# Reading a nanobody interface, one replacement at a time

The target is a Spo0E-like sporulation regulatory protein from Listeria, possibly just one domain of it: MISERQKLLNSIYQQLATVRTHSERYAENVSEKMLNASNKELELILGDVISYQLDYERKMENHPPRRRGDYDYR

The starting binder is a nanobody of 121 residues: QVQLQESGGGLVQAGGSLRLSCAASGTTSFILKMGWYRQAPGKEREFVAAISFTRSPDYADSVKGRFTISRDNAKNTVYLQMNSLKPEDTAVYYCAVSHLNLEDLTVVTYWGQGTQVTVSS

Backbone model:
């Protein structure tokens, strides 16, 4: 049996593994916020990370990842 | 891979109450949000209520104060308590769940088959 908190943490970490491949600073900032976050804060963080990855994927559909620039650190 | 079973619909007089339930089963995973939409004949499907994993609810203006949404995370079940029902609440009510697939990290929304709610004058 996995607690609600552990479900939230596991889900964020798994999303962050993907996000870190293209947005390392953002992933570090999220990891820092998680240290003292409540379950409600973790839920908000998870939603933000999911949205961040979806926004990145949408941009990559229009602008393939052969380009490097300021967006590499978002 | 997620199956939804709705229950609790039926025929009720105006001013009455019904309680809808929707149980999610199948591949275990993380259900981010659970909720209800409804569709009356000849109208588009509209949002009714949703509840987050940590139980933060959200309601359409037309049902605030009359409907209460809740969820049981141990049973992966969402409930809609509908009080002070009006004829304009007559619709097919659809359960919807947003599921995070932990293997590929995608979010997929699953829909139930619908349960009829009919409110007579």
């Amino acid at each position: 049996m996995i607690s609600e908190r552990q479900k939230l943490l596991n889900s964020i970490y798994q999303q962050l593994a993907t996000v870190r491949t293209h947005s390392e600073r953002y992933a570090e900032n999220v990891s820092e916020k998680m240290l003292n976050a409540s379950n409600k804060e973790l839920e908000l963080i998870l939603g933000d990370v999911i949205s961040y990855q979806l926004d990145y994927e949408r941009k990559m559909e229009n602008h393939p990842p052969r380009r490097r620039g300021d967006y590499d650190y978002r | 891979q997620v199956q939804l079973q709705e229950s609790g619909g039926g025929l009720v007089q105006a001013g009455g109450s019904l309680r809808l339930s929707c149980a999610a089963s199948g591949t275990t995973s993380f259900i981010l949000k659970m909720g209800w939409y409804r569709q009356a004949p000849g109208k588009e499907r509209e949002f009714v209520a949703a509840i987050s994993f940590t139980r933060s609810p959200d309601y359409a203006d037309s049902v605030k104060g009359r409907f209460t949404i809740s969820r049981d995370n141990a049973k992966n079940t969402v409930y809609l308590q509908m009080n002070s029902l009006k004829p304009e609440d007559t619709a097919v009510y659809y359960c919807a769940v947003s599921h995070l697939n932990l293997e590929d990290l995608t979010v997929v929304t699953y829909w139930g088959q619908g349960t009829q709610v009919t409110v007579s004058s």

The site is helical. On the target it takes in Glu4, Lys7, Leu8 and Ser11, along with a later stretch running from Asn39 to Leu54, and it mixes charged side chains with hydrophobic ones. Numbering is sequential along each chain and follows no antibody scheme.

All structures and binding effects here are computed, not measured, and may be mistaken. Each mutant is compared with the current lead, initially the starting nanobody.

## Across the binding loops

Problem: Is Ser52Thr, in the binder's CDR2 loop, worth making?

Solution: Probably not; binding is predicted to fall sharply. Ser52 hydrogen-bonds to target Glu43, while the mutant has no reliable docked position. Threonine keeps the hydroxyl, so its extra methyl group may disturb a tight geometry.

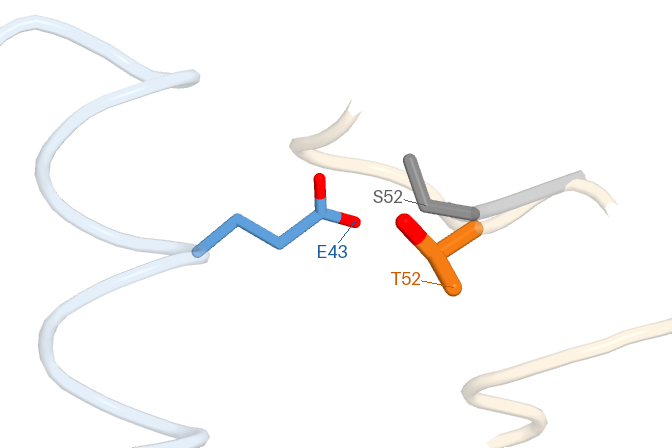
Ser52Thr overlaid on the lead's pose near target Glu43, with the old side chain gray, the new one orange and target residues blue. These views use one predicted model apiece and draw its polar contacts as dashes; the text counts only contacts that most of the models share.

Problem: With Leu102Tyr in CDR3, is the complex more or less stable?

Solution: Much less stable, by prediction. Leu102 has no consistent contact with the target in this lead, yet the tyrosine mutant cannot be placed with confidence. The contacts offer no explanation.

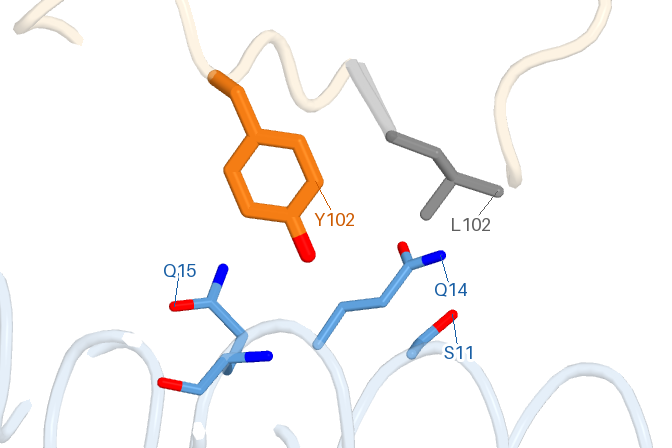
Leu102Tyr overlaid on the lead's pose, with target Ser11, Gln14 and Gln15.

Problem: How does Leu32Met, in CDR1, change affinity?

Solution: It is predicted to lower it greatly. Leu32 only grazes target Glu43 and Leu46, and with methionine the binding mode becomes uncertain. Leucine's branched shape may support the loop in a way a flexible chain cannot.

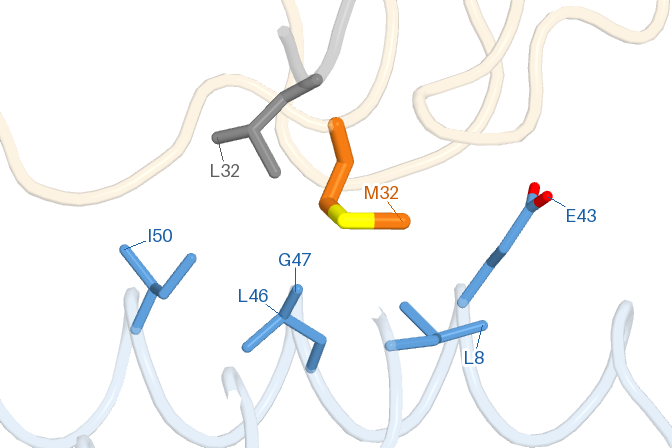
Leu32Met with nearby target residues, including Glu43 and Leu46.

Problem: Which way does binding move with Leu105Asn in CDR3?

Solution: Steeply downward in the prediction. Leu105 makes no lasting target contact, and the polar mutant finds no convincing fit. No lost contact accounts for this, though leucine might help organize the loop.

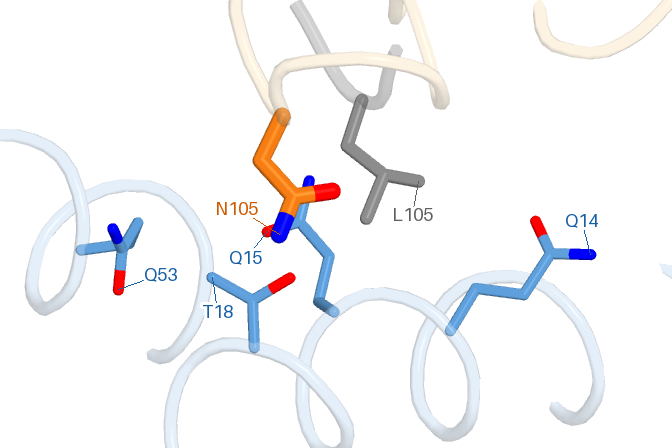
Leu105Asn overlaid on the lead's pose, with target Gln14, Gln15, Thr18 and Gln53.

## The CDR2 loop

Problem: Is Arg55Tyr a gain or a loss for binding?

Solution: A large predicted loss. Arg55 forms a salt bridge with target Glu4, and the tyrosine version has no dependable pose. A neutral ring cannot replace that pairing of charges, which is the likely cause.

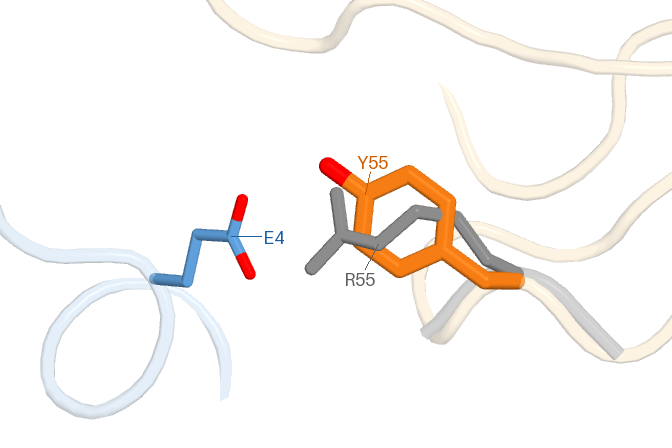
Arg55Tyr overlaid on the lead's pose, with target Glu4.

Problem: Is the Thr54Asn mutant a better binder than the current lead?

Solution: No, it is predicted to be far poorer. Thr54 rests against target Asn39, Lys40 and Glu43, hydrogen-bonding to Glu43 through both backbone and side chain. The mutant's placement is unresolved. Asparagine is polar too, but probably puts its bonding groups in the wrong places.

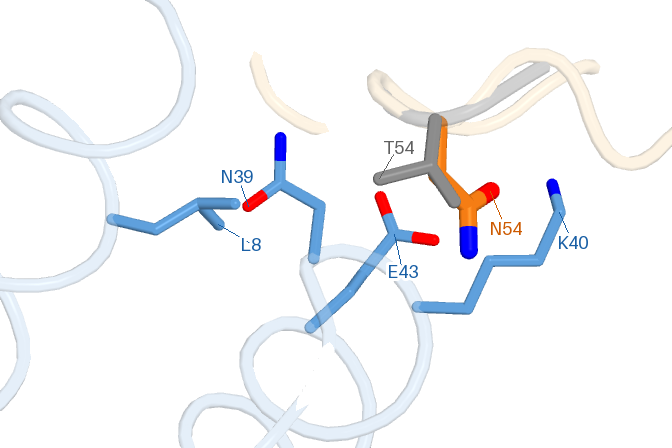
Thr54Asn overlaid on the lead's pose, with target Leu8, Asn39, Lys40 and Glu43.

Problem: Does Phe53His pay off?

Solution: Probably not; a large drop in binding is predicted. Phe53 lies against target Glu4, Lys7 and Leu8 and makes a backbone hydrogen bond to Glu43. Histidine yields no trustworthy complex. Its smaller, more polar ring probably suits leucine and the carbon stems of the charged residues less well.

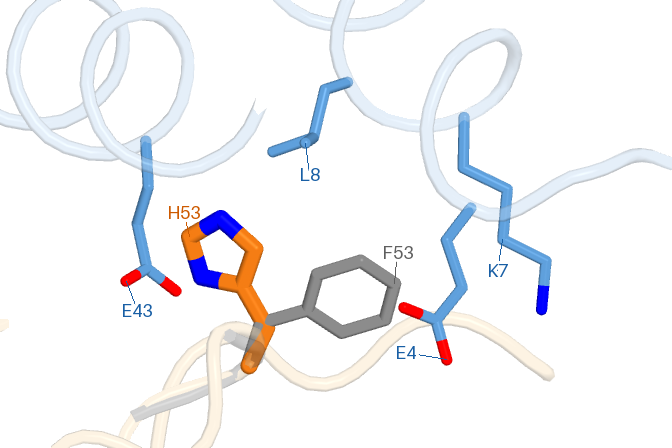
Phe53His overlaid on the lead's pose, with target Glu4, Lys7, Leu8 and Glu43.

Problem: Does Arg55Leu make the complex more or less stable?

Solution: Far less stable, as modelled. Leucine cannot make the salt bridge to target Glu4, and no clear docking emerges. With tyrosine faring similarly, the positive charge looks important.

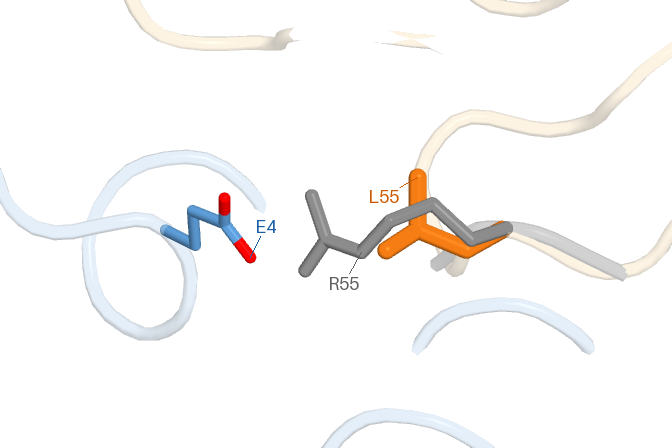
Arg55Leu overlaid on the lead's pose, with target Glu4.

## The loop margins

Problem: What does Leu102Lys do to affinity?

Solution: Predicted affinity falls a long way. There is no steady target contact at Leu102 to lose, but lysine, like tyrosine, leaves the pose in doubt. Again the contacts do not say why.

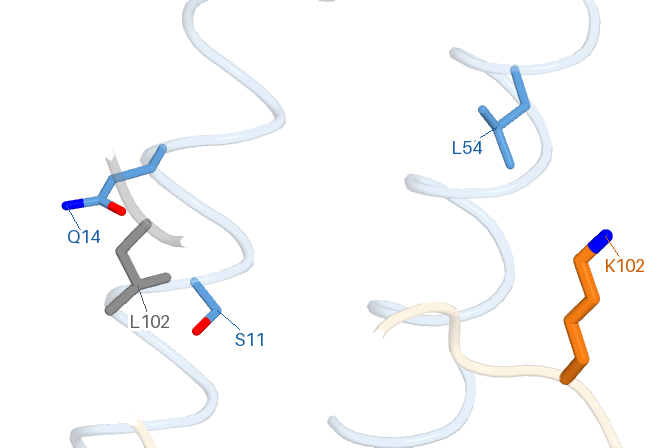
Leu102Lys overlaid on the lead's pose, with target Ser11, Gln14 and Leu54.

Problem: In which direction does Pro57Thr, in CDR2, move binding?

Solution: Upward, by prediction, and this mutant becomes the current lead. Neither residue touches the target consistently, so contacts do not explain the gain. Removing proline's ring frees the backbone, which might let the neighboring residues settle better.

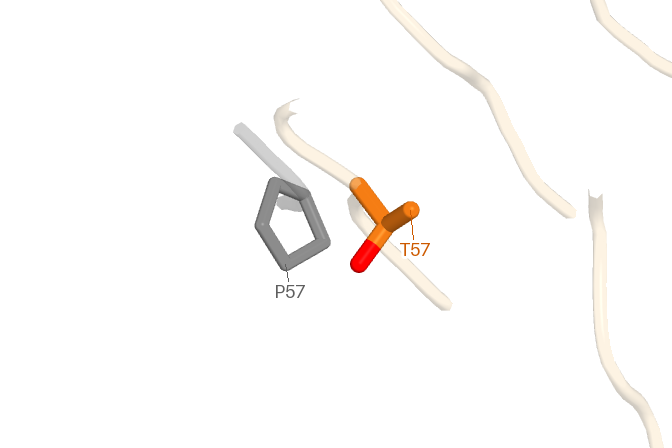
Pro57Thr, with no target residue close enough to be drawn.

## The hydrophobic side: CDR1 and CDR3

Problem: Is Phe30Asp, in CDR1, a gain or a loss against the lead carrying Thr57?

Solution: A predicted loss. Phe30 covers target Lys7, Leu8, Ser11 and Leu46. Aspartate trades all that for a salt bridge to Lys7, the pose shifts, and binder Leu32 loses its packing against target Glu43. One ion pair apparently cannot make up for the hydrophobic contact.

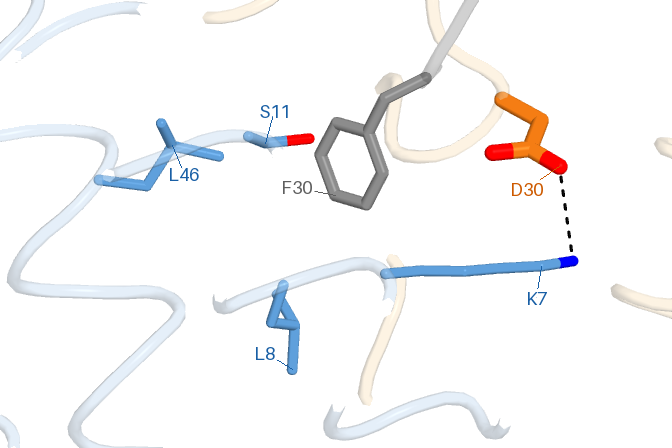
Phe30Asp with target Lys7, Leu8, Ser11 and Leu46.

Problem: Does the Ile31Pro mutant bind better than the current lead?

Solution: No, it is expected to bind more weakly. Ile31 has no regular target contact, whereas proline touches target Leu8, Ser11 and Leu46. The added contacts do not explain the decline; proline may strain the CDR1 backbone.

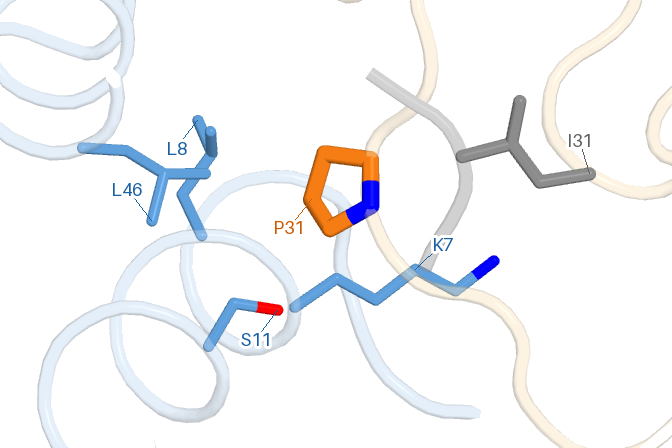
Ile31Pro with target Lys7, Leu8, Ser11 and Leu46.

Problem: Is there a case for Leu100Asn in CDR3?

Solution: Probably not; predicted binding drops heavily. In the current lead, Leu100 sits against target Ile50, while the mutant has no credible docked arrangement. A polar amide is probably a poor partner for that hydrocarbon side chain.

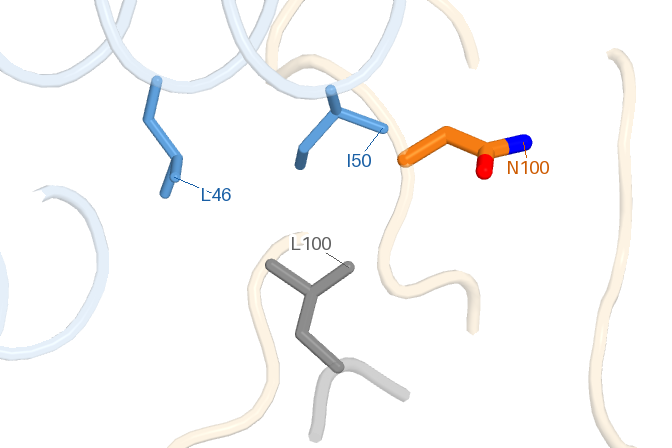
Leu100Asn overlaid on the lead's pose, with target Leu46 and Ile50.

## Around target Glu43 and Leu8

Problem: With Ser52Ala, is the complex more or less stable?

Solution: The prediction is much less stable. Alanine lacks the hydroxyl that bonds to target Glu43, and the docking becomes unreliable. Taken with the threonine mutant, this suggests that both serine's hydroxyl and its small size matter.

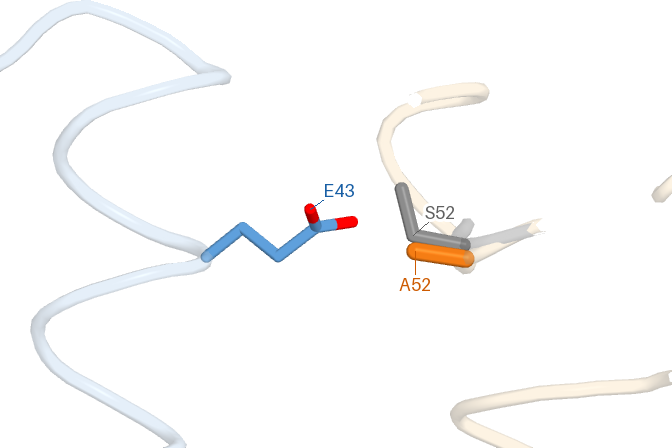
Ser52Ala overlaid on the lead's pose, with target Glu43.

Problem: How does affinity respond to Phe53Val?

Solution: It is expected to fall sharply. The phenyl ring spans target Glu4, Lys7 and Leu8, and with valine no firm pose is found. Valine is hydrophobic but probably too short to cover that surface.

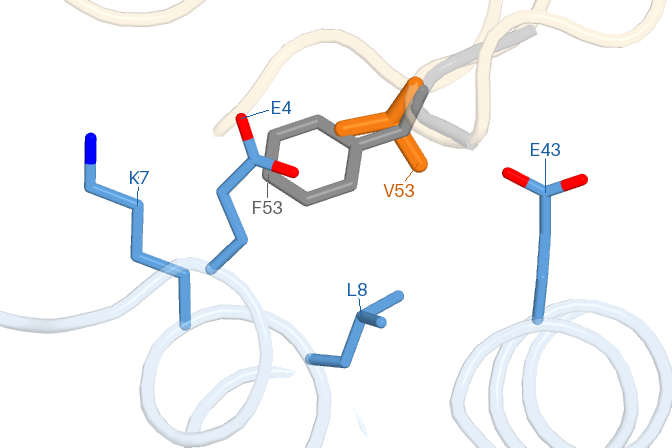
Phe53Val overlaid on the lead's pose, with target Glu4, Lys7, Leu8 and Glu43.

Problem: Where does Thr54His take binding?

Solution: Far downward, in the model. In this lead, Thr54 nestles against target Asn39, Lys40 and Glu43 and hydrogen-bonds to the latter two. The histidine mutant cannot be positioned reliably. Like asparagine, it probably fails to reproduce threonine's compact bonding geometry.

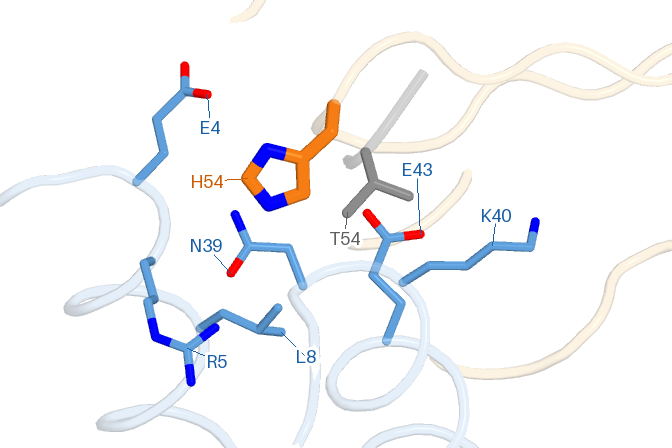
Thr54His with nearby target residues, including Asn39, Lys40 and Glu43.

Problem: Does Leu32Ala count as a gain or a loss?

Solution: A heavy predicted loss. Leu32 leans on target Glu43 in the current lead, and trimming it to alanine leaves the binding mode unclear. Since methionine also fares badly, leucine's particular shape seems to count.

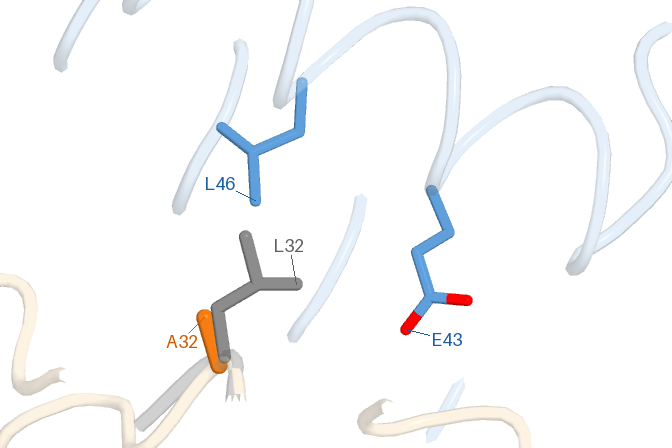
Leu32Ala with target Glu43 and Leu46.

Problem: Is the Phe53Trp mutant an improvement on the current lead?

Solution: No, its predicted binding is far poorer. Tryptophan keeps the packing against target Glu4, Lys7 and Leu8 and the backbone hydrogen bond to Glu43, and even adds a hydrogen bond to the Glu4 backbone. These contacts do not explain the fall, though the larger ring may fit awkwardly.

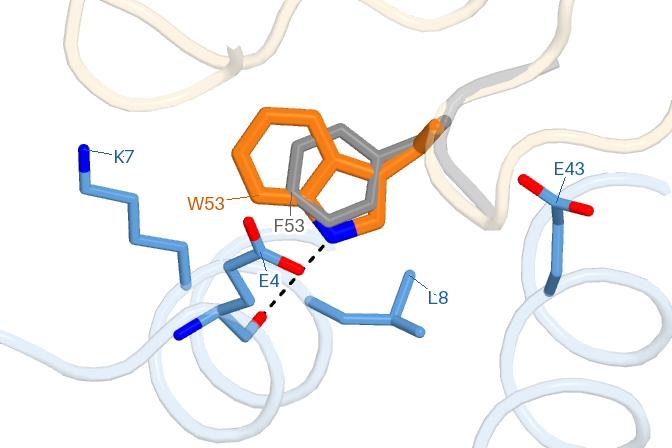
Phe53Trp with target Glu4, Lys7, Leu8 and Glu43.

Problem: Is Phe30Leu worth making?

Solution: Probably, yes. A gain in binding is predicted, and this mutant becomes the current lead. Leucine keeps the contacts with target Lys7 and Leu8 but gives up Ser11 and Leu46. Why less contact helps is unclear. Leucine may fit more easily while preserving the hydrophobic character that aspartate lacks.

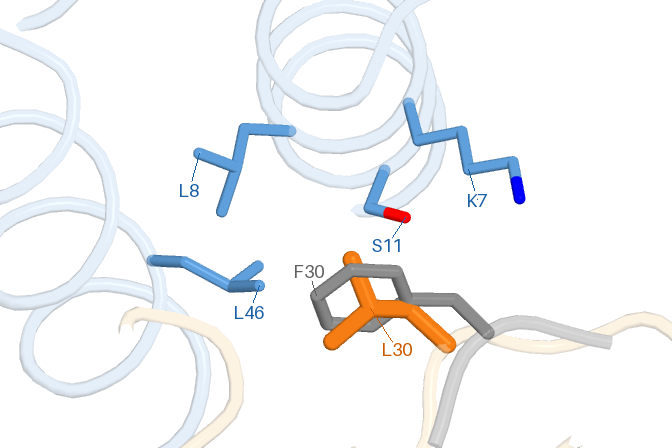
Phe30Leu with target Lys7, Leu8, Ser11 and Leu46.

## The whole interface

The best design overall carries Phe30Leu+Pro57Thr: QVQLQESGGGLVQAGGSLRLSCAASGTTSLILKMGWYRQAPGKEREFVAAISFTRSTDYADSVKGRFTISRDNAKNTVYLQMNSLKPEDTAVYYCAVSHLNLEDLTVVTYWGQGTQVTVSS

It is predicted to bind better than the starting nanobody, with moderate confidence in the modelled interface.

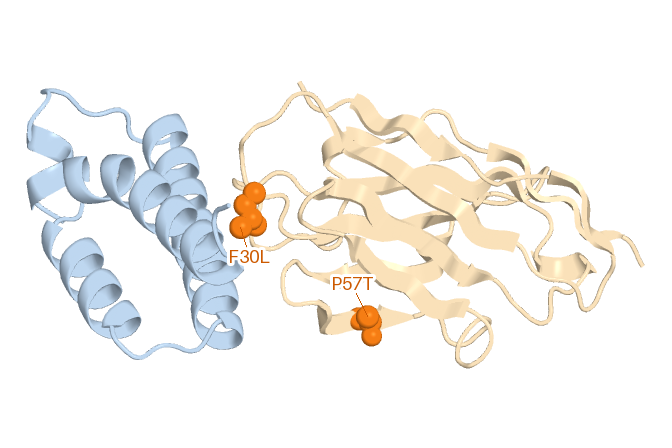
The final complex, with the target pale blue, the binder pale orange and the side chains that differ from the start as orange spheres.

## What this target wants

The predictions favor a precise CDR2. Small hydroxyl side chains, Ser52 and Thr54, hydrogen-bond to target Glu43, and positively charged Arg55 pairs with target Glu4. Between them, Phe53 covers target Glu4, Lys7 and Leu8, and does better than smaller, larger or more polar alternatives. Binder Ser56 bonds to target Lys40 and framework Asn73 to target Glu4, though neither is tested. At binder position 57, threonine is preferred to proline.

Elsewhere the predictions favor leucines: Leu30 against target Lys7 and Leu8, Leu100 against target Ile50, and Leu32, Leu102 and Leu105 left in place. In the final model, Leu102 reaches target Leu54, and binder Glu103 rests on target Gly47.

They argue against making these hydrophobic positions polar or charged, removing the charge at 55, resizing residues 52 to 54, or putting proline at 31. Extra contacts alone are a poor guide here, since Pro31 and Trp53 both add them and both lower predicted binding.